# Antibody changes against a Bacillota HTH cro/C1-type protein

The target, an HTH cro/C1-type domain-containing protein from Bacillota: MTKKVIVKIHELTKEKGISLRELSRLTDIRHAALSELANQKRQNINFKHIEKIAEAFNIEDIRDIIDFDKNNY

The starting Fv, with heavy (HC) and light (LC) chains each numbered sequentially: VH: EVQLVESGGGLVQPGGSLRLSCAASGFDITRVSMHWVRQAPGKGLEWVASIIPVLDKTYYADSVKGRFTISADTSKNTAYLQMNSLRAEDTAVYYCARTHDLSTDYLALVYWGQGTLVTVSS VL: DIQMTQSPSSLSASVGDRVTITCRASQSIDNDLAWYQQKPGKAPKLLIYSATSLQSGVPSRFSGSRSGTDFTLTISSLQPEDFATYYCQQDYSVHPTFGEGTKVEIK

The two are predicted to dock like this:
Amino acid sequence: MTKKVIVKIHELTKEKGISLRELSRLTDIRHAALSELANQKRQNINFKHIEKIAEAFNIEDIRDIIDFDKNNY
Amino acid sequence: EVQLVESGGGLVQPGGSLRLSCAASGFDITRVSMHWVRQAPGKGLEWVASIIPVLDKTYYADSVKGRFTISADTSKNTAYLQMNSLRAEDTAVYYCARTHDLSTDYLALVYWGQGTLVTVSS
Amino acid sequence: DIQMTQSPSSLSASVGDRVTITCRASQSIDNDLAWYQQKPGKAPKLLIYSATSLQSGVPSRFSGSRSGTDFTLTISSLQPEDFATYYCQQDYSVHPTFGEGTKVEIK
């Protein structure tokens, strides 16, 4: 399998200069759940989490949050 | 040196309006969350509003939502609280405060101004 | 909103006493609790953040602890400058509510 999902939450927090704990407060997602998502420690994605993150960062394109890894080109 | 200086308090009639300012120095307000906290005479602390300028997010206590507007002018490094439809129960000392830098895990209000008194009375 | 129930509302103590003040959160707030000291006519001053971490410049006689949703501020040996009102605040949510305060008075 050559396609891999990547989660870009750490890139978003770095760009805005906010901690994962601050994002947890803004999204009302438990810090542990947000950390597991950001570090890809689970194989599933909660739709509500993606929606809350998009609202917190004013994101219109879901690929700013989750995408495919481009390194296999 | 971090400083927060509130201004704009005074005596106002019920139904009136007042604008408070919080001039910040020694740090960039885009790095923190700015808060207004009030204290009625002889009473405890009540959180009123906050703004996160880097995300343009604002939050309000239910007691003031729809009447008060928090804003920031990052070019002047200043936060504001526009208070409309004032009531007697809004009488308080209004403090401006900031969090630690938002990149940290610490969200407590680490620096406070001296406060400005708002009196709503006939 | 998350309700913070602080007790006692006041207490009387002597210099040298061990003083404890308690806050209870209406829901889990992890360690997202701060303690502030306020003297008459002055702005609040941060003492403890993240439930147990001592703010820079605060004397080591102050400490914080957590058991579930119960949080405690302890002053191990009360000093004359510690007579003040103490507040807890949760910073878990975007509506960071305060406890009602505890006034520490001279016995």

All structures and binding effects described here come from computation, not experiment.

## The light-chain edge

LC Ser93 grazes target Arg25. What does LC p.Ser93Asn do to the starting sequence, our initial working design?

Result: Predicted binding is essentially unchanged, so the working design stays. Asparagine, also small and polar, makes the same glancing contact.

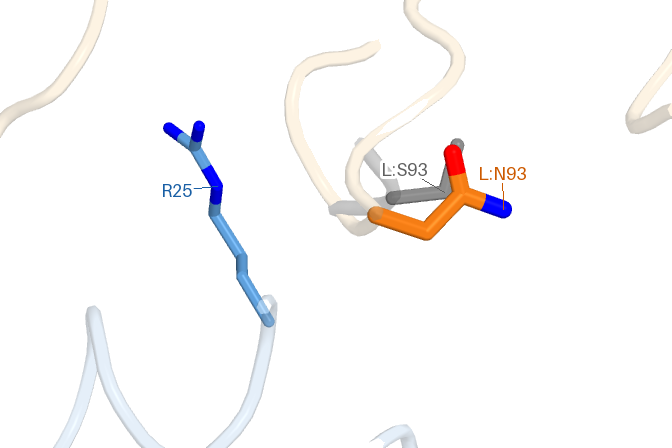
LC p.Ser93Asn near target Arg25, with the old side chain gray, the new one orange and the target blue. These views use one predicted model apiece and draw its polar contacts as dashes; the text follows the consensus of the predictions, so the two can differ.

LC Asn31 has no steady target contact, and LC Ser93 skims Arg25. What about LC p.Asn31Asp with p.Ser93Glu?

Result: The pair is predicted to diminish binding. Neither new acid forms a salt bridge. LC Asp32 and Asp91 gain bonds to target Arg25, while HC Leu55 replaces HC Tyr59 against target Leu26. These shifts do not clearly explain the loss.

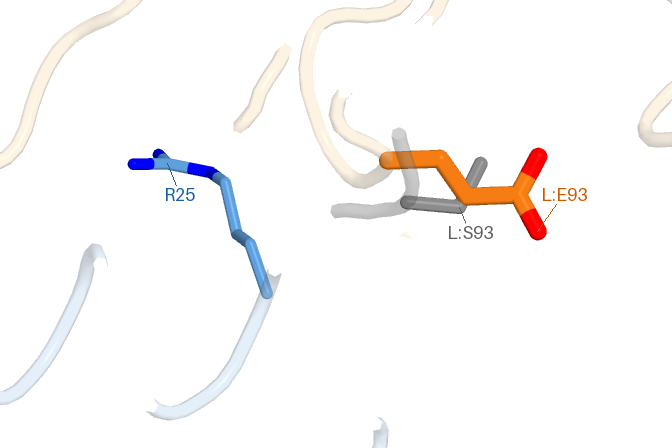
LC p.Ser93Glu beside target Arg25.

## HC position 102 and other contact residues

HC Leu102 rests against target Ile18 and Glu22, and its backbone hydrogen-bonds to Ser19. How does HC p.Leu102Asp fare?

Result: This change is predicted to diminish binding sharply, and the mutant cannot be placed reliably. A negative charge probably suits neither hydrophobic Ile18 nor acidic Glu22.

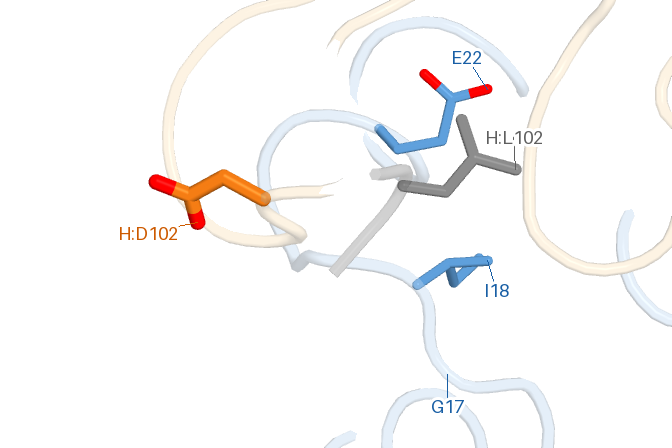
HC p.Leu102Asp overlaid on the earlier pose, with target Gly17, Ile18 and Glu22.

What happens if that same leucine becomes its isomer, through HC p.Leu102Ile?

Result: The swap is predicted to diminish binding. Isoleucine keeps target Ile18 and the backbone pairing with Ser19, but loses Glu22 and a further bond to Ser19. Branching closer to the backbone may fit this spot poorly.

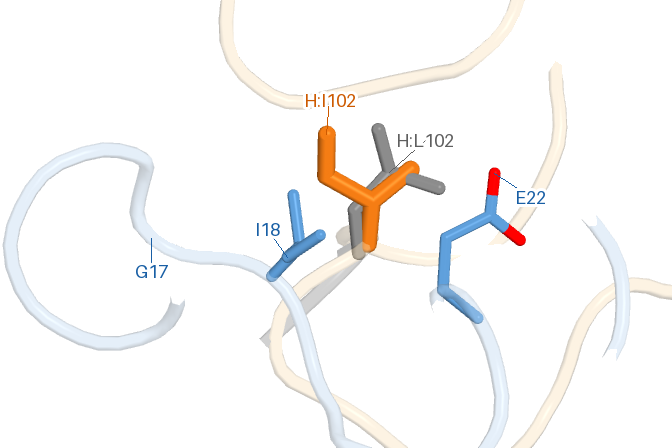
HC p.Leu102Ile with target Gly17, Ile18 and Glu22.

HC Ile52 meets target Leu26, HC Leu102 meets Ile18 and Glu22, HC Leu107 meets Glu22 and Arg25, and LC Asp32 forms a salt bridge with Arg21. What follows from HC p.Ile52Pro, p.Leu102Phe and p.Leu107Phe with LC p.Asp32Tyr?

Result: Predicted binding falls steeply, leaving no trustworthy pose. Added bulk, a constrained backbone or the removed charge could each be responsible.

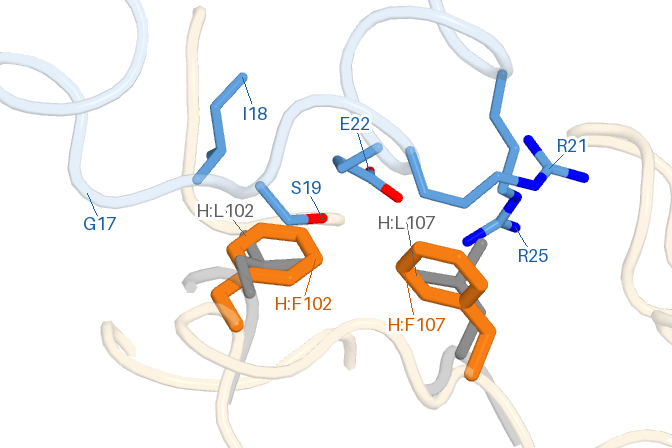
HC p.Leu102Phe and p.Leu107Phe near target Ile18, Glu22 and Arg25.

## CDR-L3 and the supporting loop positions

LC Asp91 lightly brushes target Arg21 and Arg25, while LC His95 makes no lasting contact. What do LC p.Asp91Gln and p.His95Arg do?

Result: Together they are predicted to boost binding, and both enter the working design. LC Gln91 hydrogen-bonds through its backbone to target Arg25, while LC Arg95 has no steady partner. The loop may sit better, though neither change can be credited alone.

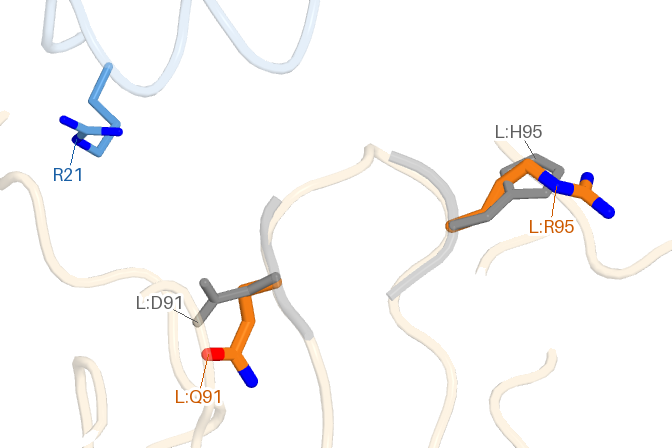
LC p.Asp91Gln and p.His95Arg with target Arg21.

Neither HC His100 nor HC Val110 steadily touches the target. What comes of HC p.His100Phe with p.Val110Ala?

Result: Binding is predicted to hold about level, and the pair is not kept. Neither replacement engages the target.

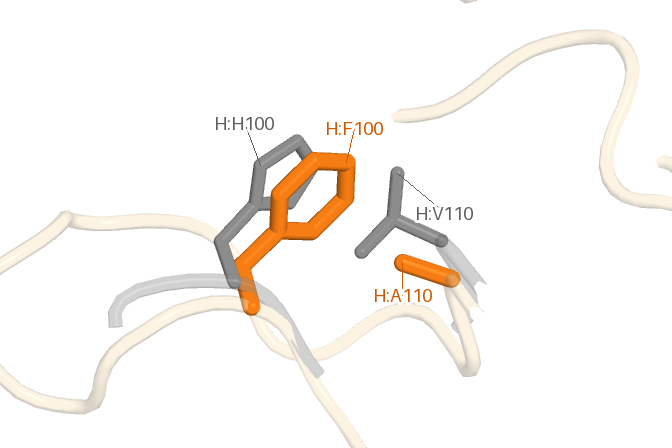
HC p.His100Phe and p.Val110Ala, with no target residue close enough to draw.

HC Pro53 in CDR-H2 also lacks a steady contact. How does HC p.Pro53Leu compare?

Result: Predicted binding hardly moves, so proline stays. The leucine finds no partner, although neighbouring HC Val54 now leans on target Lys16.

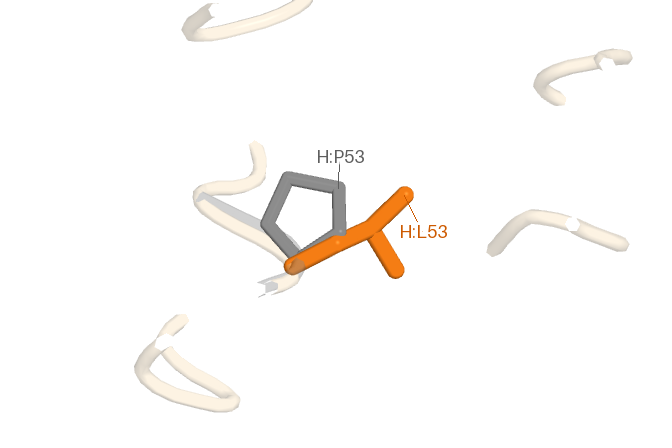
HC p.Pro53Leu, with no target residue within drawing range.

## Across the central contact patch

HC Ile52 touches target Leu26, HC Ser103 pairs backbones with Gly17, HC Asp105 lies against Arg21, and LC Val94 covers Arg25 and Leu26. What about HC p.Ile52Leu, p.Ser103His and p.Asp105Asn with LC p.Val94Leu?

Result: The set is predicted to diminish binding. Both leucines preserve their contacts, and HC Asn105 adds a hydrogen bond to target Ser19. However, HC His103 loses the Gly17 bond and HC Tyr59 leaves Leu26. The broken backbone pairing is a plausible cause, but is not isolated.

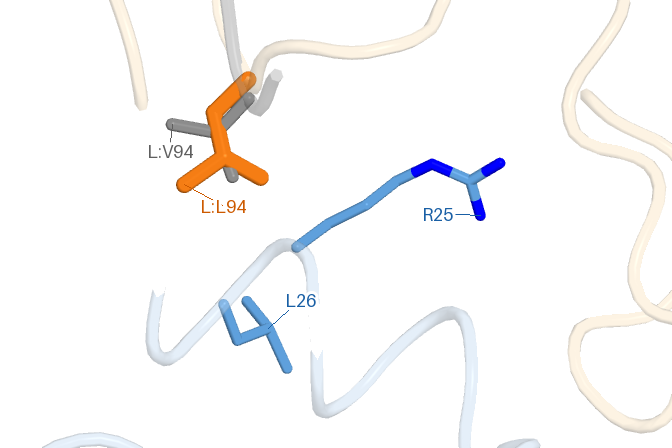
LC p.Val94Leu against target Arg25 and Leu26.

HC Leu102 still sits against target Ile18 and Glu22 and pairs backbones with Ser19. What is the effect of HC p.Leu102Tyr?

Result: The prediction is roughly unchanged, and leucine stays. Tyrosine contacts all these residues and hydrogen-bonds to Glu22, but the backbone pairing goes. HC Arg31 and Leu55 also lose their hold on target Lys16 while other contacts form, so gains and losses may cancel.

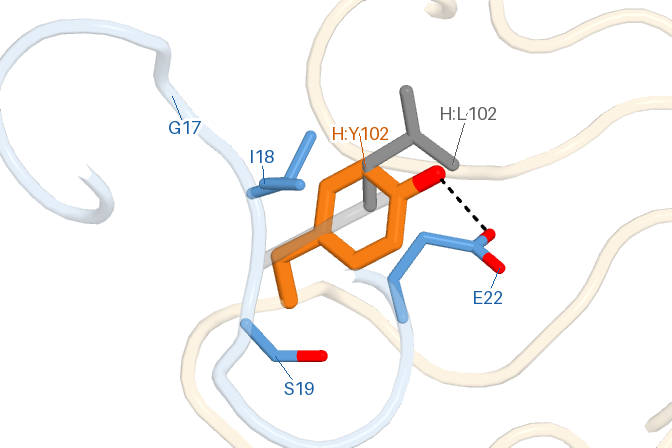
HC p.Leu102Tyr with target Gly17, Ile18, Ser19 and Glu22.

HC Ile52 contacts target Leu26, whereas HC His100, Tyr106 and Leu109 have no steady partner. How do HC p.Ile52Leu, p.His100Phe, p.Tyr106Thr and p.Leu109Met fare?

Result: This mutant is predicted to boost binding and becomes the working design. HC Leu52 keeps Leu26, HC Tyr59 loosens from it, and the other new residues make no steady contact. Better support for CDR-H3 is possible, but the contacts do not explain the gain.

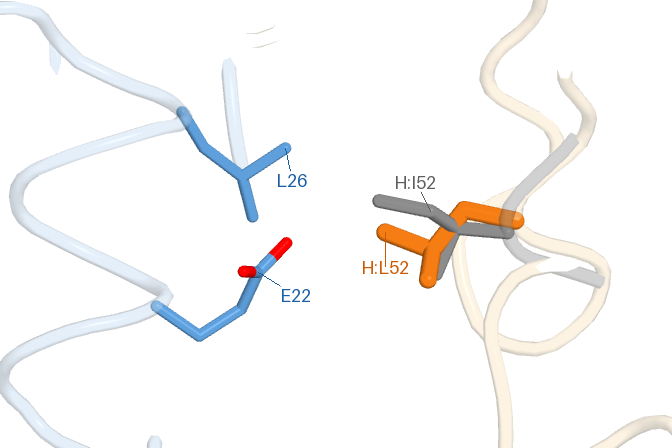
HC p.Ile52Leu near target Glu22 and Leu26.

HC Lys57 bonds to target Glu55 and Asn58 and touches Ala56. HC Leu102 and Ser103 pair backbones with Ser19 and Gly17, and LC Gln91 bonds to Arg25. What happens with HC p.Lys57Met, p.Leu102Pro and p.Ser103Thr plus LC p.Gln91Tyr?

Result: They are predicted to diminish binding greatly, with no dependable placement. Methionine lacks lysine's hydrogen-bonding amine and proline lacks a backbone NH, so several anchors may fail together.

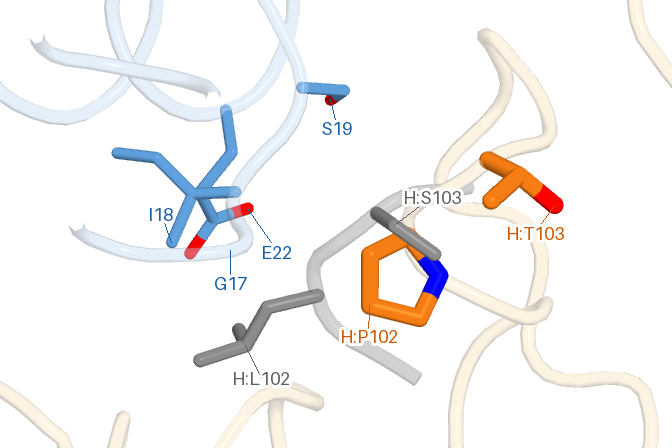
HC p.Leu102Pro and p.Ser103Thr by target Gly17, Ile18, Ser19 and Glu22.

HC Val54 just reaches target Lys16 and Ile18, and the LC Gln91 backbone bonds to Arg25. What do HC p.Val54Asp and LC p.Gln91Phe bring?

Result: Modelled binding drops heavily and the pose becomes uncertain. A charge near Ile18 or a ring crowding CDR-L3 could be the cause.

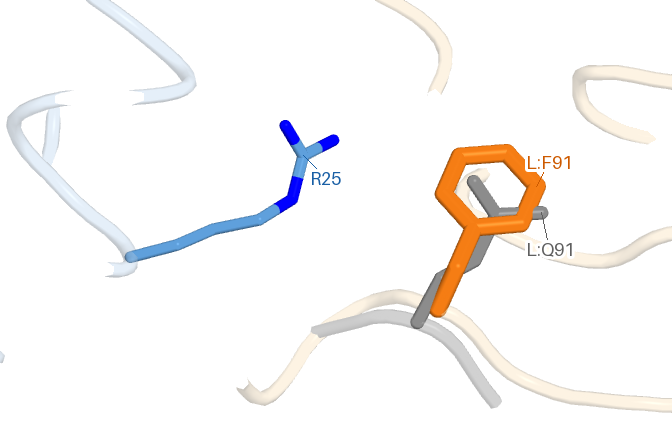
LC p.Gln91Phe near target Arg25.

HC Leu55 contacts target Lys16, Phe57 and Asn58, HC Leu102 contacts Ile18, Ser19 and Glu22, and LC Val94 contacts Arg25 and Leu26. LC Ser93 now has no steady partner. What about HC p.Leu55Ile and p.Leu102Tyr with LC p.Ser93Val and p.Val94Ile?

Result: The combination is predicted to diminish binding severely, and no convincing complex emerges. The tyrosine was tolerated alone in an earlier working design, which suggests the other changes or their interplay are responsible.

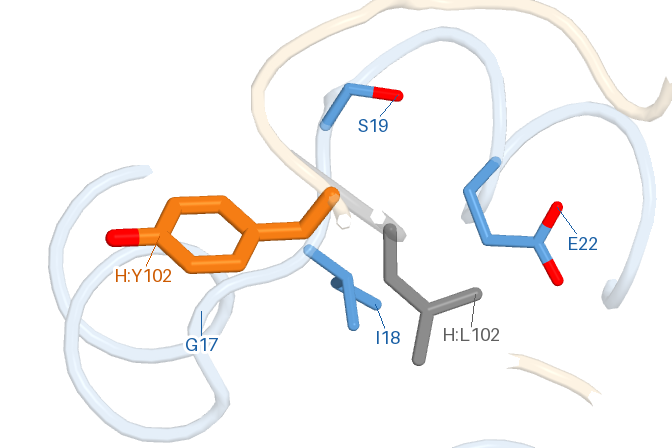
HC p.Leu102Tyr overlaid on the earlier pose, with target Gly17, Ile18, Ser19 and Glu22.

## Around target Arg21, Arg25 and Leu26

HC Tyr59 now only grazes target Leu26, while LC Val94 nestles against Arg25 and Leu26. How do HC p.Tyr59Arg and LC p.Val94Ile compare?

Result: Binding is predicted to diminish, although both replacements keep the same partners. The contacts leave this unexplained, but extra bulk or a positive charge near Arg25 might contribute.

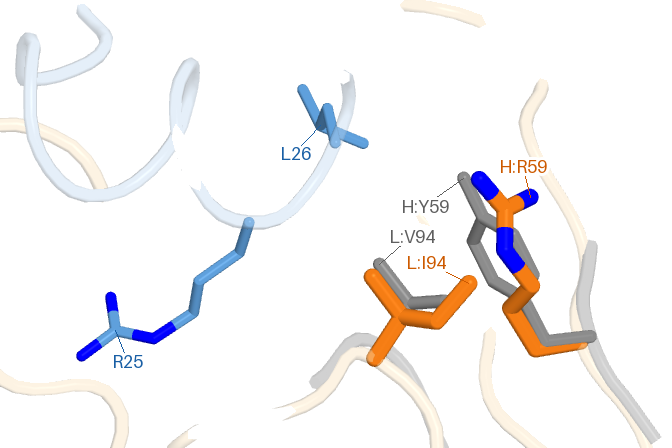
LC p.Val94Ile and HC p.Tyr59Arg by target Arg25 and Leu26.

HC Leu52 touches target Leu26, HC Leu102 touches Ile18 and Glu22, HC Asp105 skims Ser19, Arg21 and Arg25, and LC Asp32 pairs with Arg21. What follows from HC p.Leu52His, p.Leu102Gln and p.Asp105Gln with LC p.Asp32Tyr?

Result: A large loss of binding is predicted, without a reliable pose. Hydrophobic contacts turn polar and acids near Arg21 disappear, and either could matter.

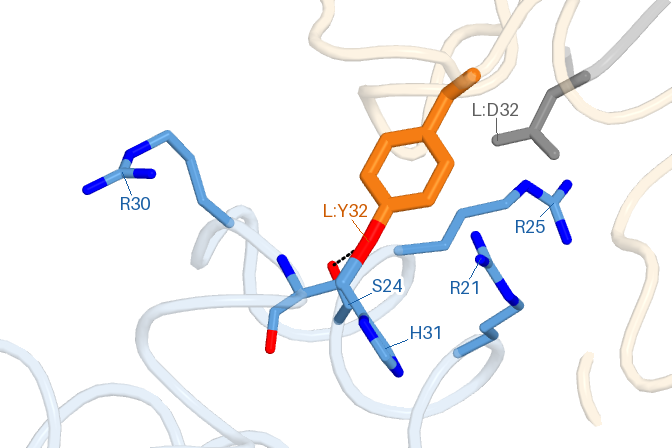
LC p.Asp32Tyr near target Arg21, Ser24, Arg25, Arg30 and His31.

HC Thr106 has no steady contact with the target. What does HC p.Thr106Arg do?

Result: It is predicted to boost binding and joins the working design. The arginine has no steady partner either, but HC Leu107 gains contact with target Arg21, and the backbone bond to Arg25 passes from LC Gln91 to Ser93. The benefit is probably indirect, through loop positioning.

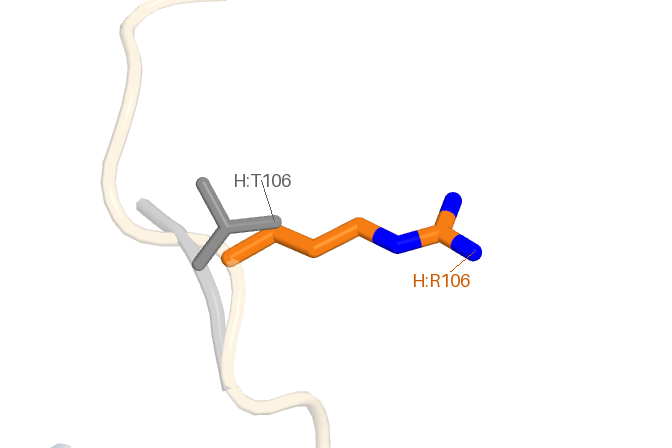
HC p.Thr106Arg, with no target residue near enough to show.

HC Val54 brushes target Lys16 and Ile18, and LC Val94 lies against Arg25 and Leu26. What about HC p.Val54Thr with LC p.Val94Thr?

Result: These changes are predicted to diminish binding. HC Thr54 loses Ile18, while LC Thr94 keeps its partners. Trading a methyl for a hydroxyl may weaken hydrophobic contact at either site.

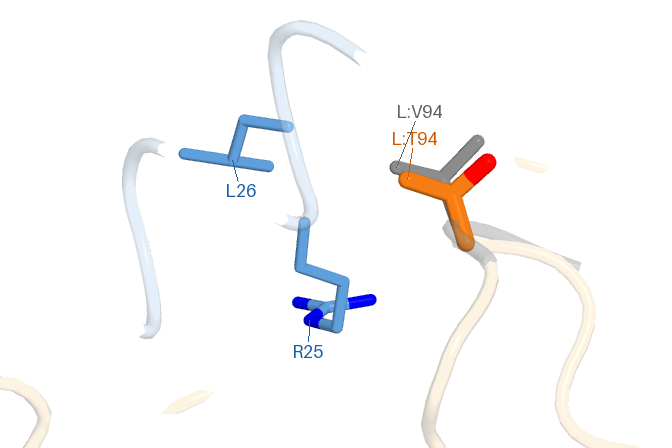
LC p.Val94Thr against target Arg25 and Leu26.

## What this target wants

The best design carries HC p.Ile52Leu, p.His100Phe, p.Tyr106Arg and p.Leu109Met with LC p.Asp91Gln and p.His95Arg. It is predicted to bind far better than the start, with a confidently modelled interface.

Its sequence: VH: EVQLVESGGGLVQPGGSLRLSCAASGFDITRVSMHWVRQAPGKGLEWVASILPVLDKTYYADSVKGRFTISADTSKNTAYLQMNSLRAEDTAVYYCARTFDLSTDRLAMVYWGQGTLVTVSS VL: DIQMTQSPSSLSASVGDRVTITCRASQSIDNDLAWYQQKPGKAPKLLIYSATSLQSGVPSRFSGSRSGTDFTLTISSLQPEDFATYYCQQQYSVRPTFGEGTKVEIK

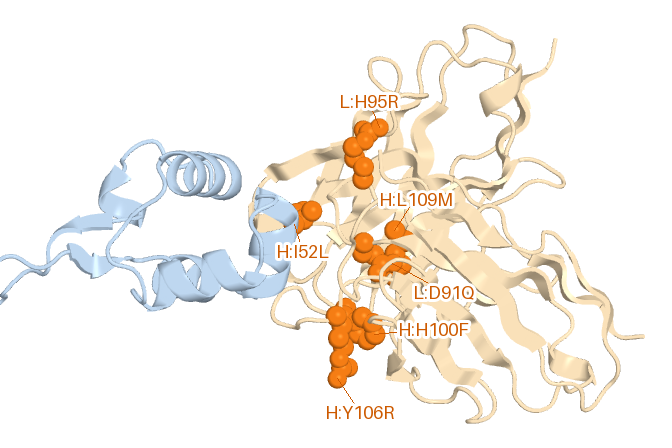
The final complex, with the target pale blue, the binder pale orange and side chains that differ from the start as orange spheres.

The predictions favor a CDR-H3 backbone that hydrogen-bonds to target Gly17 and Ser19 through HC positions 102 to 104. HC position 102 suits leucine against Ile18 and Glu22, and tolerates tyrosine.

Aliphatic side chains cover the surrounding surface: HC Leu52 and LC Val94 at target Leu26, HC Leu55 at Lys16 and Phe57, and HC Leu107 along Arg21 and Arg25. Charged residues complete the interface. LC Asp30 and Asp32 form salt bridges with target Arg21, HC Arg31 bonds to the Lys16 and Gly17 backbone, and HC Lys57 bonds to Glu55 and Asn58.

The predictions argue against aspartate or isoleucine at HC position 102. Mutants that replace LC Asp32 or Val94, or put a ring at LC position 91, also fare worse, though always alongside other changes. The computed gains come from preserving the core contacts while varying nearby loop positions, such as HC 106, that mostly have little direct contact with the target.